# Designing a minibinder for a DUF190 domain-containing protein

Target, a DUF190 domain-containing protein: MKGTLIAFTVPTGKDRVRASAFAKAFYGQETSSHHGKYRYRRHGLMDDIPYNKLIRGVIIIQTDDVKQVTEFLEQHSAEYHVRVVELTETDREVMRLPVE

Starting binder: SALGRAREALRMVAGIQRDLEEMFAQGKISRKILDFFLGYISKIRSTFERLRANIKDPELAARLTNEFQDQVTGLLIFLEALDKANQ

The predicted pose of the binder on its target:
């Protein structure tokens, strides 16, 4: 089964505030309070897209989602590279892809 | 959807308000603290109404969604600080 690896730069260099804002917009953010009684998730792009994060700046996604992700990266002035890859069993499990 | 997620968050915010009112009734927080939180919650509700009213304007809806999310996150941060102060 094929997928797409995207390697991208964090677009903010040394600016930790901008790096955090990018990460929140891309991956989302969860906050809780009152010993976990109240939970809130800030929604990120990747909440809608099956992905496997391998390391910082490297994800695997379905090929059909590449345009949506690369457009987001371009809107944030990120540099990126894409490669078609074979999905591992772990990739398919993490991404919760249908089994045939 | 953004609007659906915002409605879900408002149900949680309503629960927070009830907890704060109960804490006030129990003498655990002052009127000043309660009023701060109620004012902040009112701002969250106002931002939701602006989002709902402008949901068909993609740019404005995106800005209001981001503002709403910042505000709800901020409310939880303030609530956690209050919880630690009361321990």
């Amino acid at each position: 089964m094929k997928g797409t690896l995207i390697a991208f730069t964090v677009p903010t260099g040394k600016d930790r505030v901008r790096a955090s804002a990018f990460a929140k917009a891309f991956y989302g953010q969860e906050t809780s309070s009152h010993h976990g009684k109240y939970r809130y998730r800030r929604h990120g792009l990747m909440d809608d897209i099956p992905y496997n994060k391998l390391i910082r700046g490297v994800i695997i996604i379905q090929t059909d989602d590449v345009k949506q992700v690369t457009e987001f990266l371009e809107q944030h002035s990120a540099e990126y590279h894409v490669r078609v890859v074979e999905l591992t069993e772990t990739d398919r499990e993490v991404m919760r892809l249908p089994v045939e | 959807s953004a609007l659906g997620r915002a409605r879900e968050a408002l149900r949680m915010v309503a629960g927070i308000q009830r907890d704060l009112e109960e804490m006030f009734a129990q003498g655990k927080i002052s009127r000043k603290i309660l009023d701060f939180f109620l004012g902040y919650i009112s701002k969250i509700r106002s931002t939701f109404e602006r989002l709902r009213a402008n949901i068909k304007d993609p740019e404005l809806a995106a800005r209001l969604t981001n503002e709403f999310q910042d505000q709800v996150t901020g409310l939880l941060i303030f609530l956690e600080a209050l919880d630690k102060a009361n321990q």

Every structure and binding outcome described here is a computational prediction, not a measurement.

## Helix 3 and the periphery

Problem: What does N66→D, in the binder's helix 3, do to the starting design?

Solution: Predicted binding is about the same. A hydrogen bond to target R42 becomes a salt bridge, so either polar partner seems to suit this arginine. The starting design remains the template, the best design so far, on which each step builds.

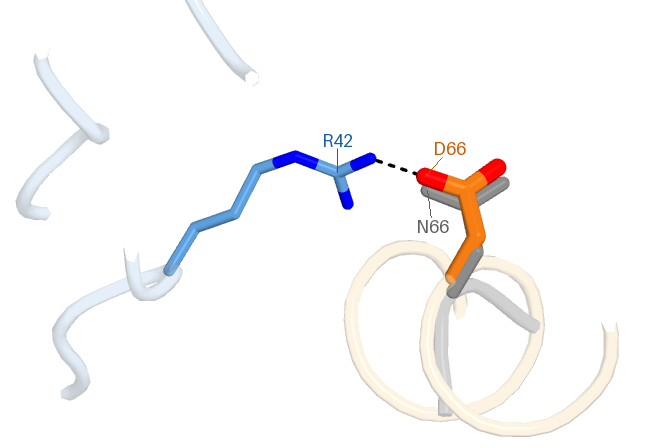
N66→D beside target R42, with the old side chain gray, the new one orange and the target blue. Only one of the repeated predictions is pictured each time, with dashes for its possible hydrogen bonds; only those that persist from model to model count as bonds in the text.

Problem: How does the binder fare with F24→Y in helix 1, R52→E in helix 2 and K56→D in a loop?

Solution: It comes out level in the prediction, and the template stays. None of these positions steadily touches the target before or after, which probably explains the tolerance.

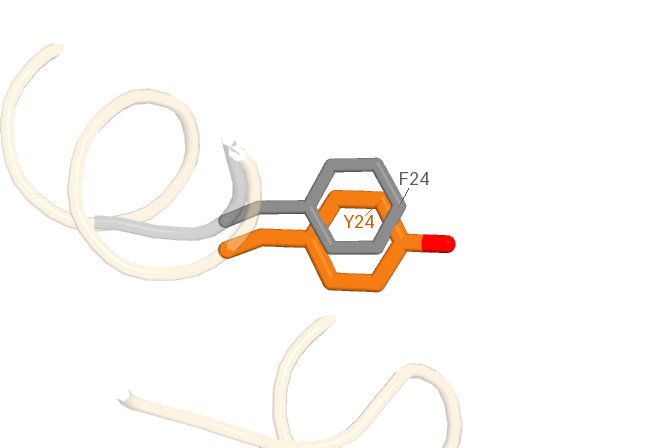
F24→Y, with no target residue near enough to draw.

Problem: What follows from D19→P in helix 1 with D70→R and E80→L in helix 3?

Solution: The predicted effect is strongly negative, leaving no reliable bound structure. In the template, D19 and D70 form salt bridges with target K37 and R42, respectively. Proline may distort the helix and arginine may repel R42, but neither is tested alone.

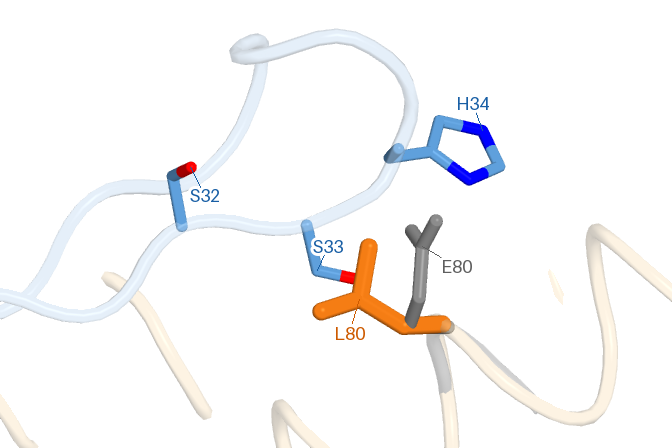
E80→L overlaid on the template's pose, near target S32, S33 and H34.

Problem: Does Q87→S, at the binder's C-terminus, matter?

Solution: The change is computed to be neutral and is not kept. Glutamine only grazes target H35 and serine makes no lasting contact, so little seems at stake.

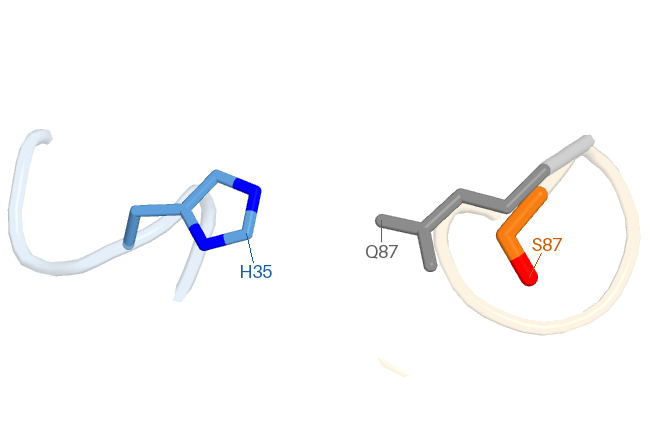
Q87→S near target H35.

## Around target H34, Y38 and H43

Problem: What happens with D19→W, N66→W and E80→S?

Solution: This variant is predicted to bind more weakly. W19 rests against target H34 but gives up the salt bridge to K37 and hydrogen bond to Y38. W66 lies against target A21, A25 and R42, while S80 hydrogen-bonds to target S33. Binder G15, Q69 and D83 also lose hydrogen bonds, suggesting that added bulk does not repay the lost polar pairing.

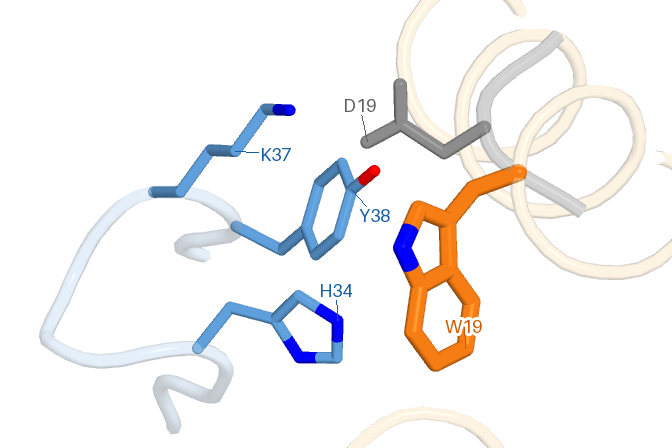
D19→W with target H34, K37 and Y38.

Problem: What is the effect of R5→S in helix 1?

Solution: It is computed to be unfavorable. Arginine lies against target H43, which serine is apparently too short to reach. Binder Q69 also loses its hydrogen bond to the H43 backbone, and T73 its contact with target T31, so R5 may help seat helix 3.

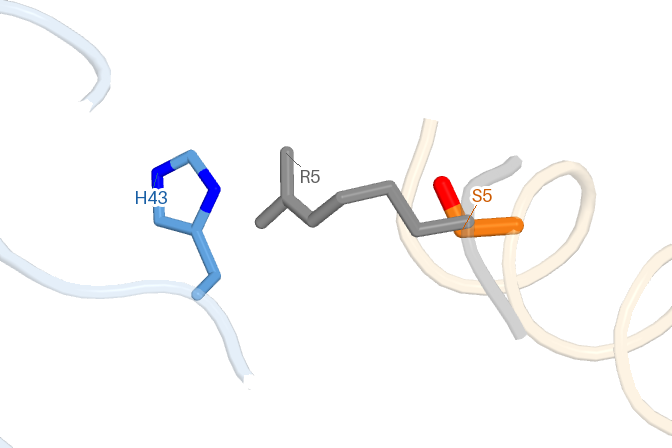
R5→S near target H43.

Problem: How do D19→E and the helix 3 changes V72→T and D83→Y work together?

Solution: The variant comes out ahead in the prediction and becomes the template. E19 retains the links to target K37 and Y38 and adds a hydrogen bond to H34, plausibly through its longer reach. T72 sits against target Y40, as valine does. Y83 trades hydrogen bonding with target H34 for packing across H34 and H35, while binder E80 gains a hydrogen bond to the H34 backbone. No single change can take the credit.

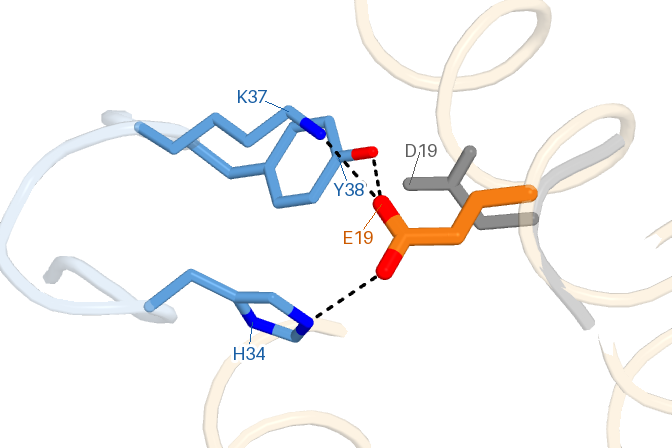
D19→E with target H34, K37 and Y38.

## Along the target's strands

Problem: Where do M12→Y in helix 1 and Q69→W and E80→Y in helix 3 leave the design?

Solution: Far behind in the prediction, without a dependable pose. In the template, M12 fits against target Y38 and R39, Q69 against Y40 and R42, and E80 against S33. Large rings may crowd these sites.

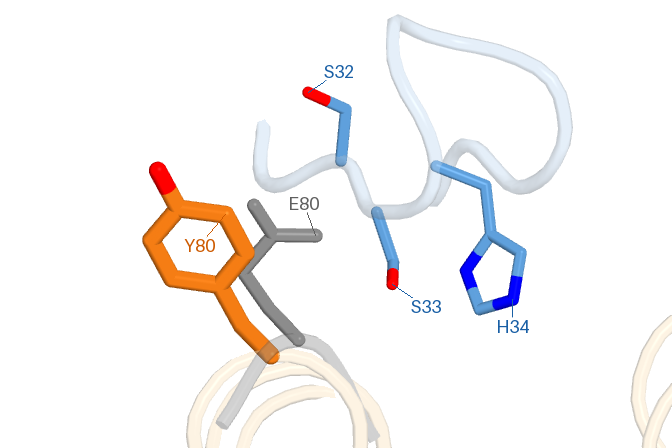
E80→Y overlaid on the template's pose, near target S32, S33 and H34.

Problem: What comes of E19→D, Q69→F and E80→D?

Solution: The set is computed to be highly unfavorable, and the binder's placement becomes uncertain. Shorter acids may fall short of target H34, and phenylalanine cannot reproduce glutamine's hydrogen bond to the target H43 backbone. The starting design docks with D19, so that change alone is an unlikely explanation.

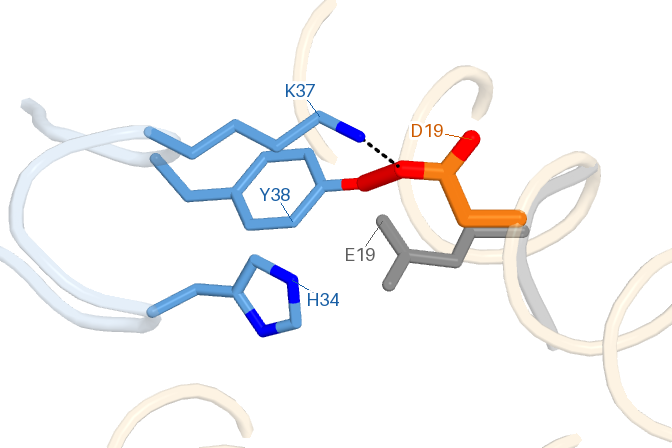
E19→D with target H34, K37 and Y38.

Problem: What if M12→I and I16→L in helix 1 accompany Q69→L?

Solution: The binder is predicted to bind much more weakly, with no trustworthy complex. Template M12 and I16 both touch target Y38, and different branching could spoil that fit. Leucine at 69 also removes a hydrogen-bonding group, so the cause stays open.

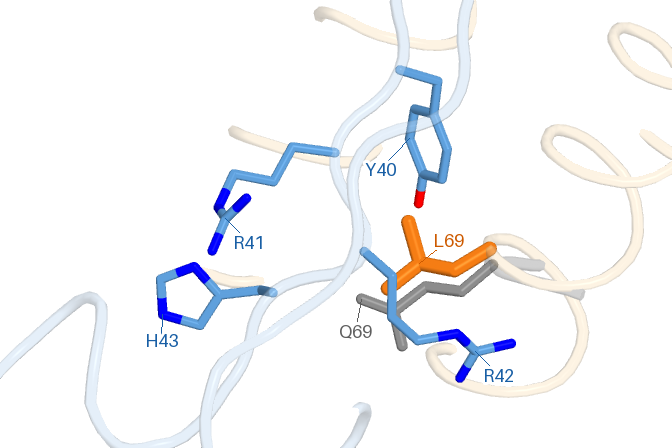
Q69→L overlaid on the template's pose, near target Y40, R41, R42 and H43.

Problem: How does the design respond to R5→D, E19→D and E80→M?

Solution: The predicted effect is sharply negative, and no clear binding mode emerges. Plausible costs include losing arginine's contact with target H43 and the glutamates' hydrogen bonds around target S33 and H34.

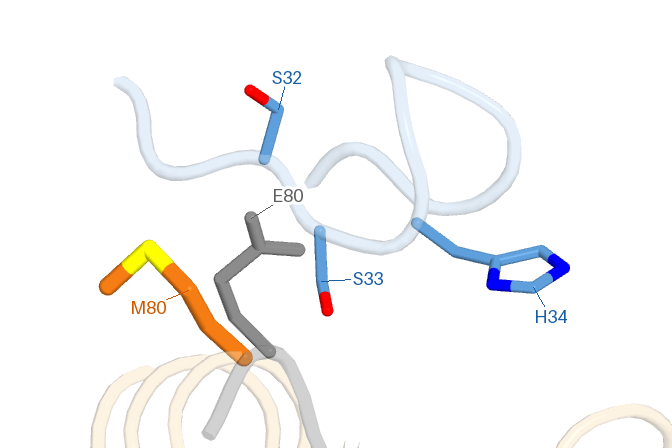
E80→M with target S32, S33 and H34.

## Target Y40 and its neighbors

Problem: What does Q69→D do alone?

Solution: The design is predicted to bind more tightly and becomes the template. Aspartate gives up the hydrogen bond to the target H43 backbone but stays against Y40 and R42, adding a hydrogen bond to the tyrosine and a salt bridge to the arginine. Binder F68 now meets target Y40 too. A short acid appears well matched to this neighboring hydroxyl and positive charge.

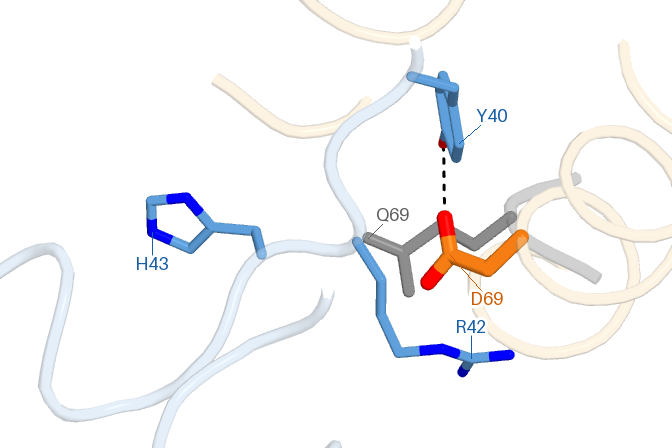
Q69→D with target Y40, R42 and H43.

Problem: What happens when T72→V restores the starting residue?

Solution: Predicted binding holds steady, and T72 stays. These similarly shaped residues both lean on target Y40, so the hydroxyl seems dispensable. The earlier gain therefore more likely comes from E19, Y83 or both.

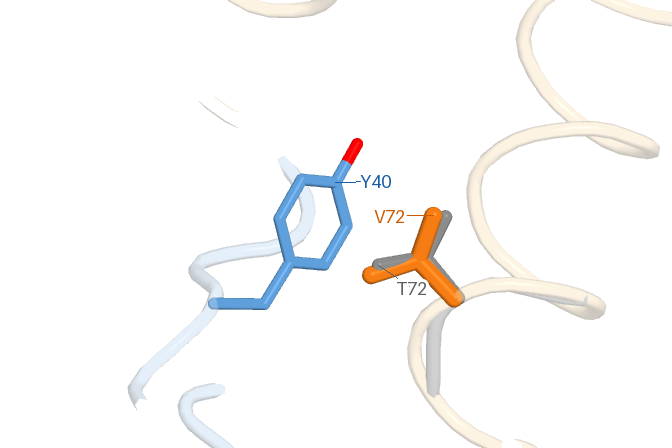
T72→V beside target Y40.

Problem: What results from E19→S, D69→G and E80→F?

Solution: The variant comes out far behind in the prediction and cannot be placed reliably. It removes the acids that engage target K37, R42 and S33, and glycine may also loosen helix 3. Their separate costs are unknown.

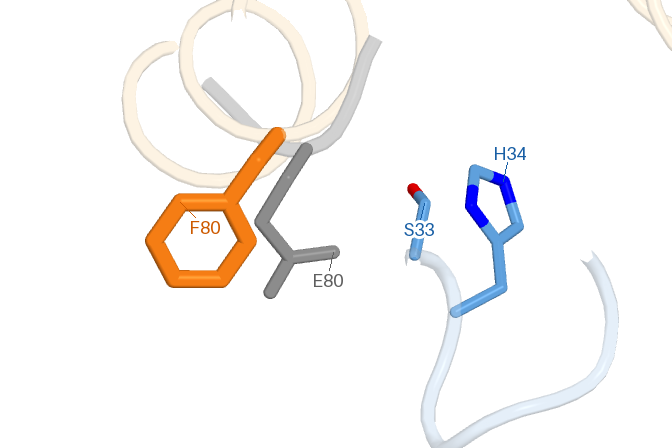
E80→F overlaid on the template's pose, near target S33 and H34.

Problem: How do E19→D, N66→D and D69→Q compare with the template?

Solution: Together they are computed to be unfavorable. D19 lacks the hydrogen bond to target H34. Q69 regains the target H43 backbone but forfeits the Y40 hydrogen bond and R42 salt bridge, and binder F68 leaves Y40. D66 forms its own salt bridge with target R42, apparently without making up the difference.

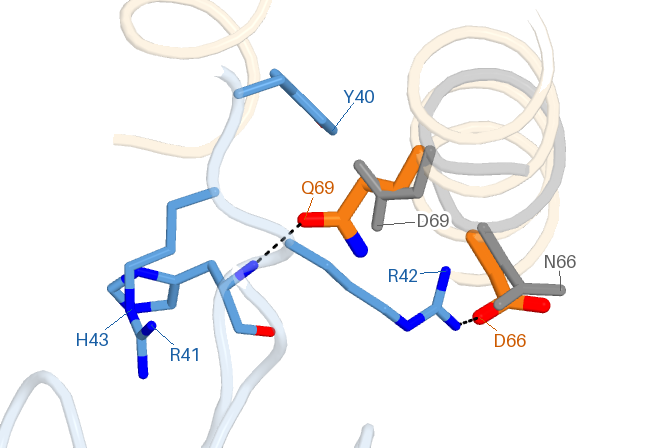
D69→Q and N66→D with target Y40, R41, R42 and H43.

Problem: What is the effect of L76→W in helix 3?

Solution: Binding is predicted to be far weaker, with no convincing docked arrangement. Leucine nestles among target T31, Y38, R39 and Y40, where tryptophan is probably too large to fit.

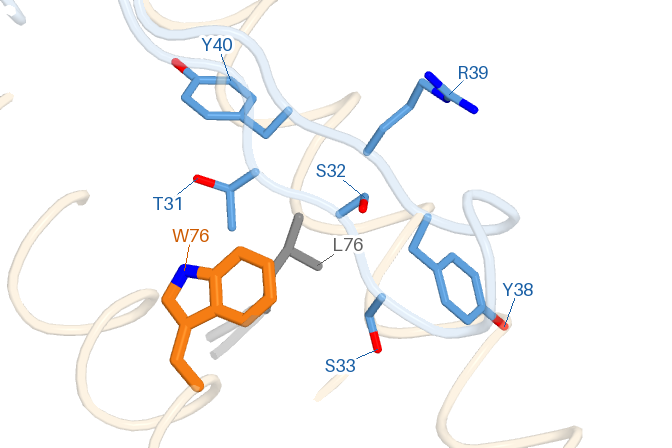
L76→W overlaid on the template's pose, near target T31, S32, S33, Y38, R39 and Y40.

## The whole interface

The best design carries D19→E, Q69→D, V72→T and D83→Y. It has a confidently modelled interface and is predicted to bind more tightly than the start.

Final binder: SALGRAREALRMVAGIQRELEEMFAQGKISRKILDFFLGYISKIRSTFERLRANIKDPELAARLTNEFDDQTTGLLIFLEALYKANQ

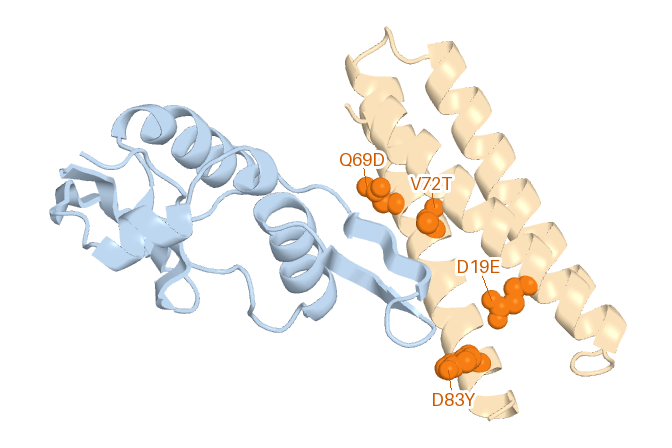
The final complex, target pale blue and binder pale orange, with side chains that differ from the start as orange spheres.

The predictions favor a binder whose helices 1 and 3 cover target Y38 and Y40 with nonpolar side chains, bordered by acids. Single changes give the firmest guidance: aspartate over glutamine at 69 for target Y40 and R42, leucine over tryptophan at 76, and arginine over serine at 5 for target H43.

Combined changes lend weaker support to glutamate at 19 and 80 and tyrosine at 83, all near target H34, and to keeping M12, I16 and D70. Binder position 66 accepts asparagine or aspartate, and 72 valine or threonine. The predictions argue against crowding the target's strands with large rings, putting proline or glycine within the contacting helices, or stripping away the acids, although most of those warnings come from changes made together.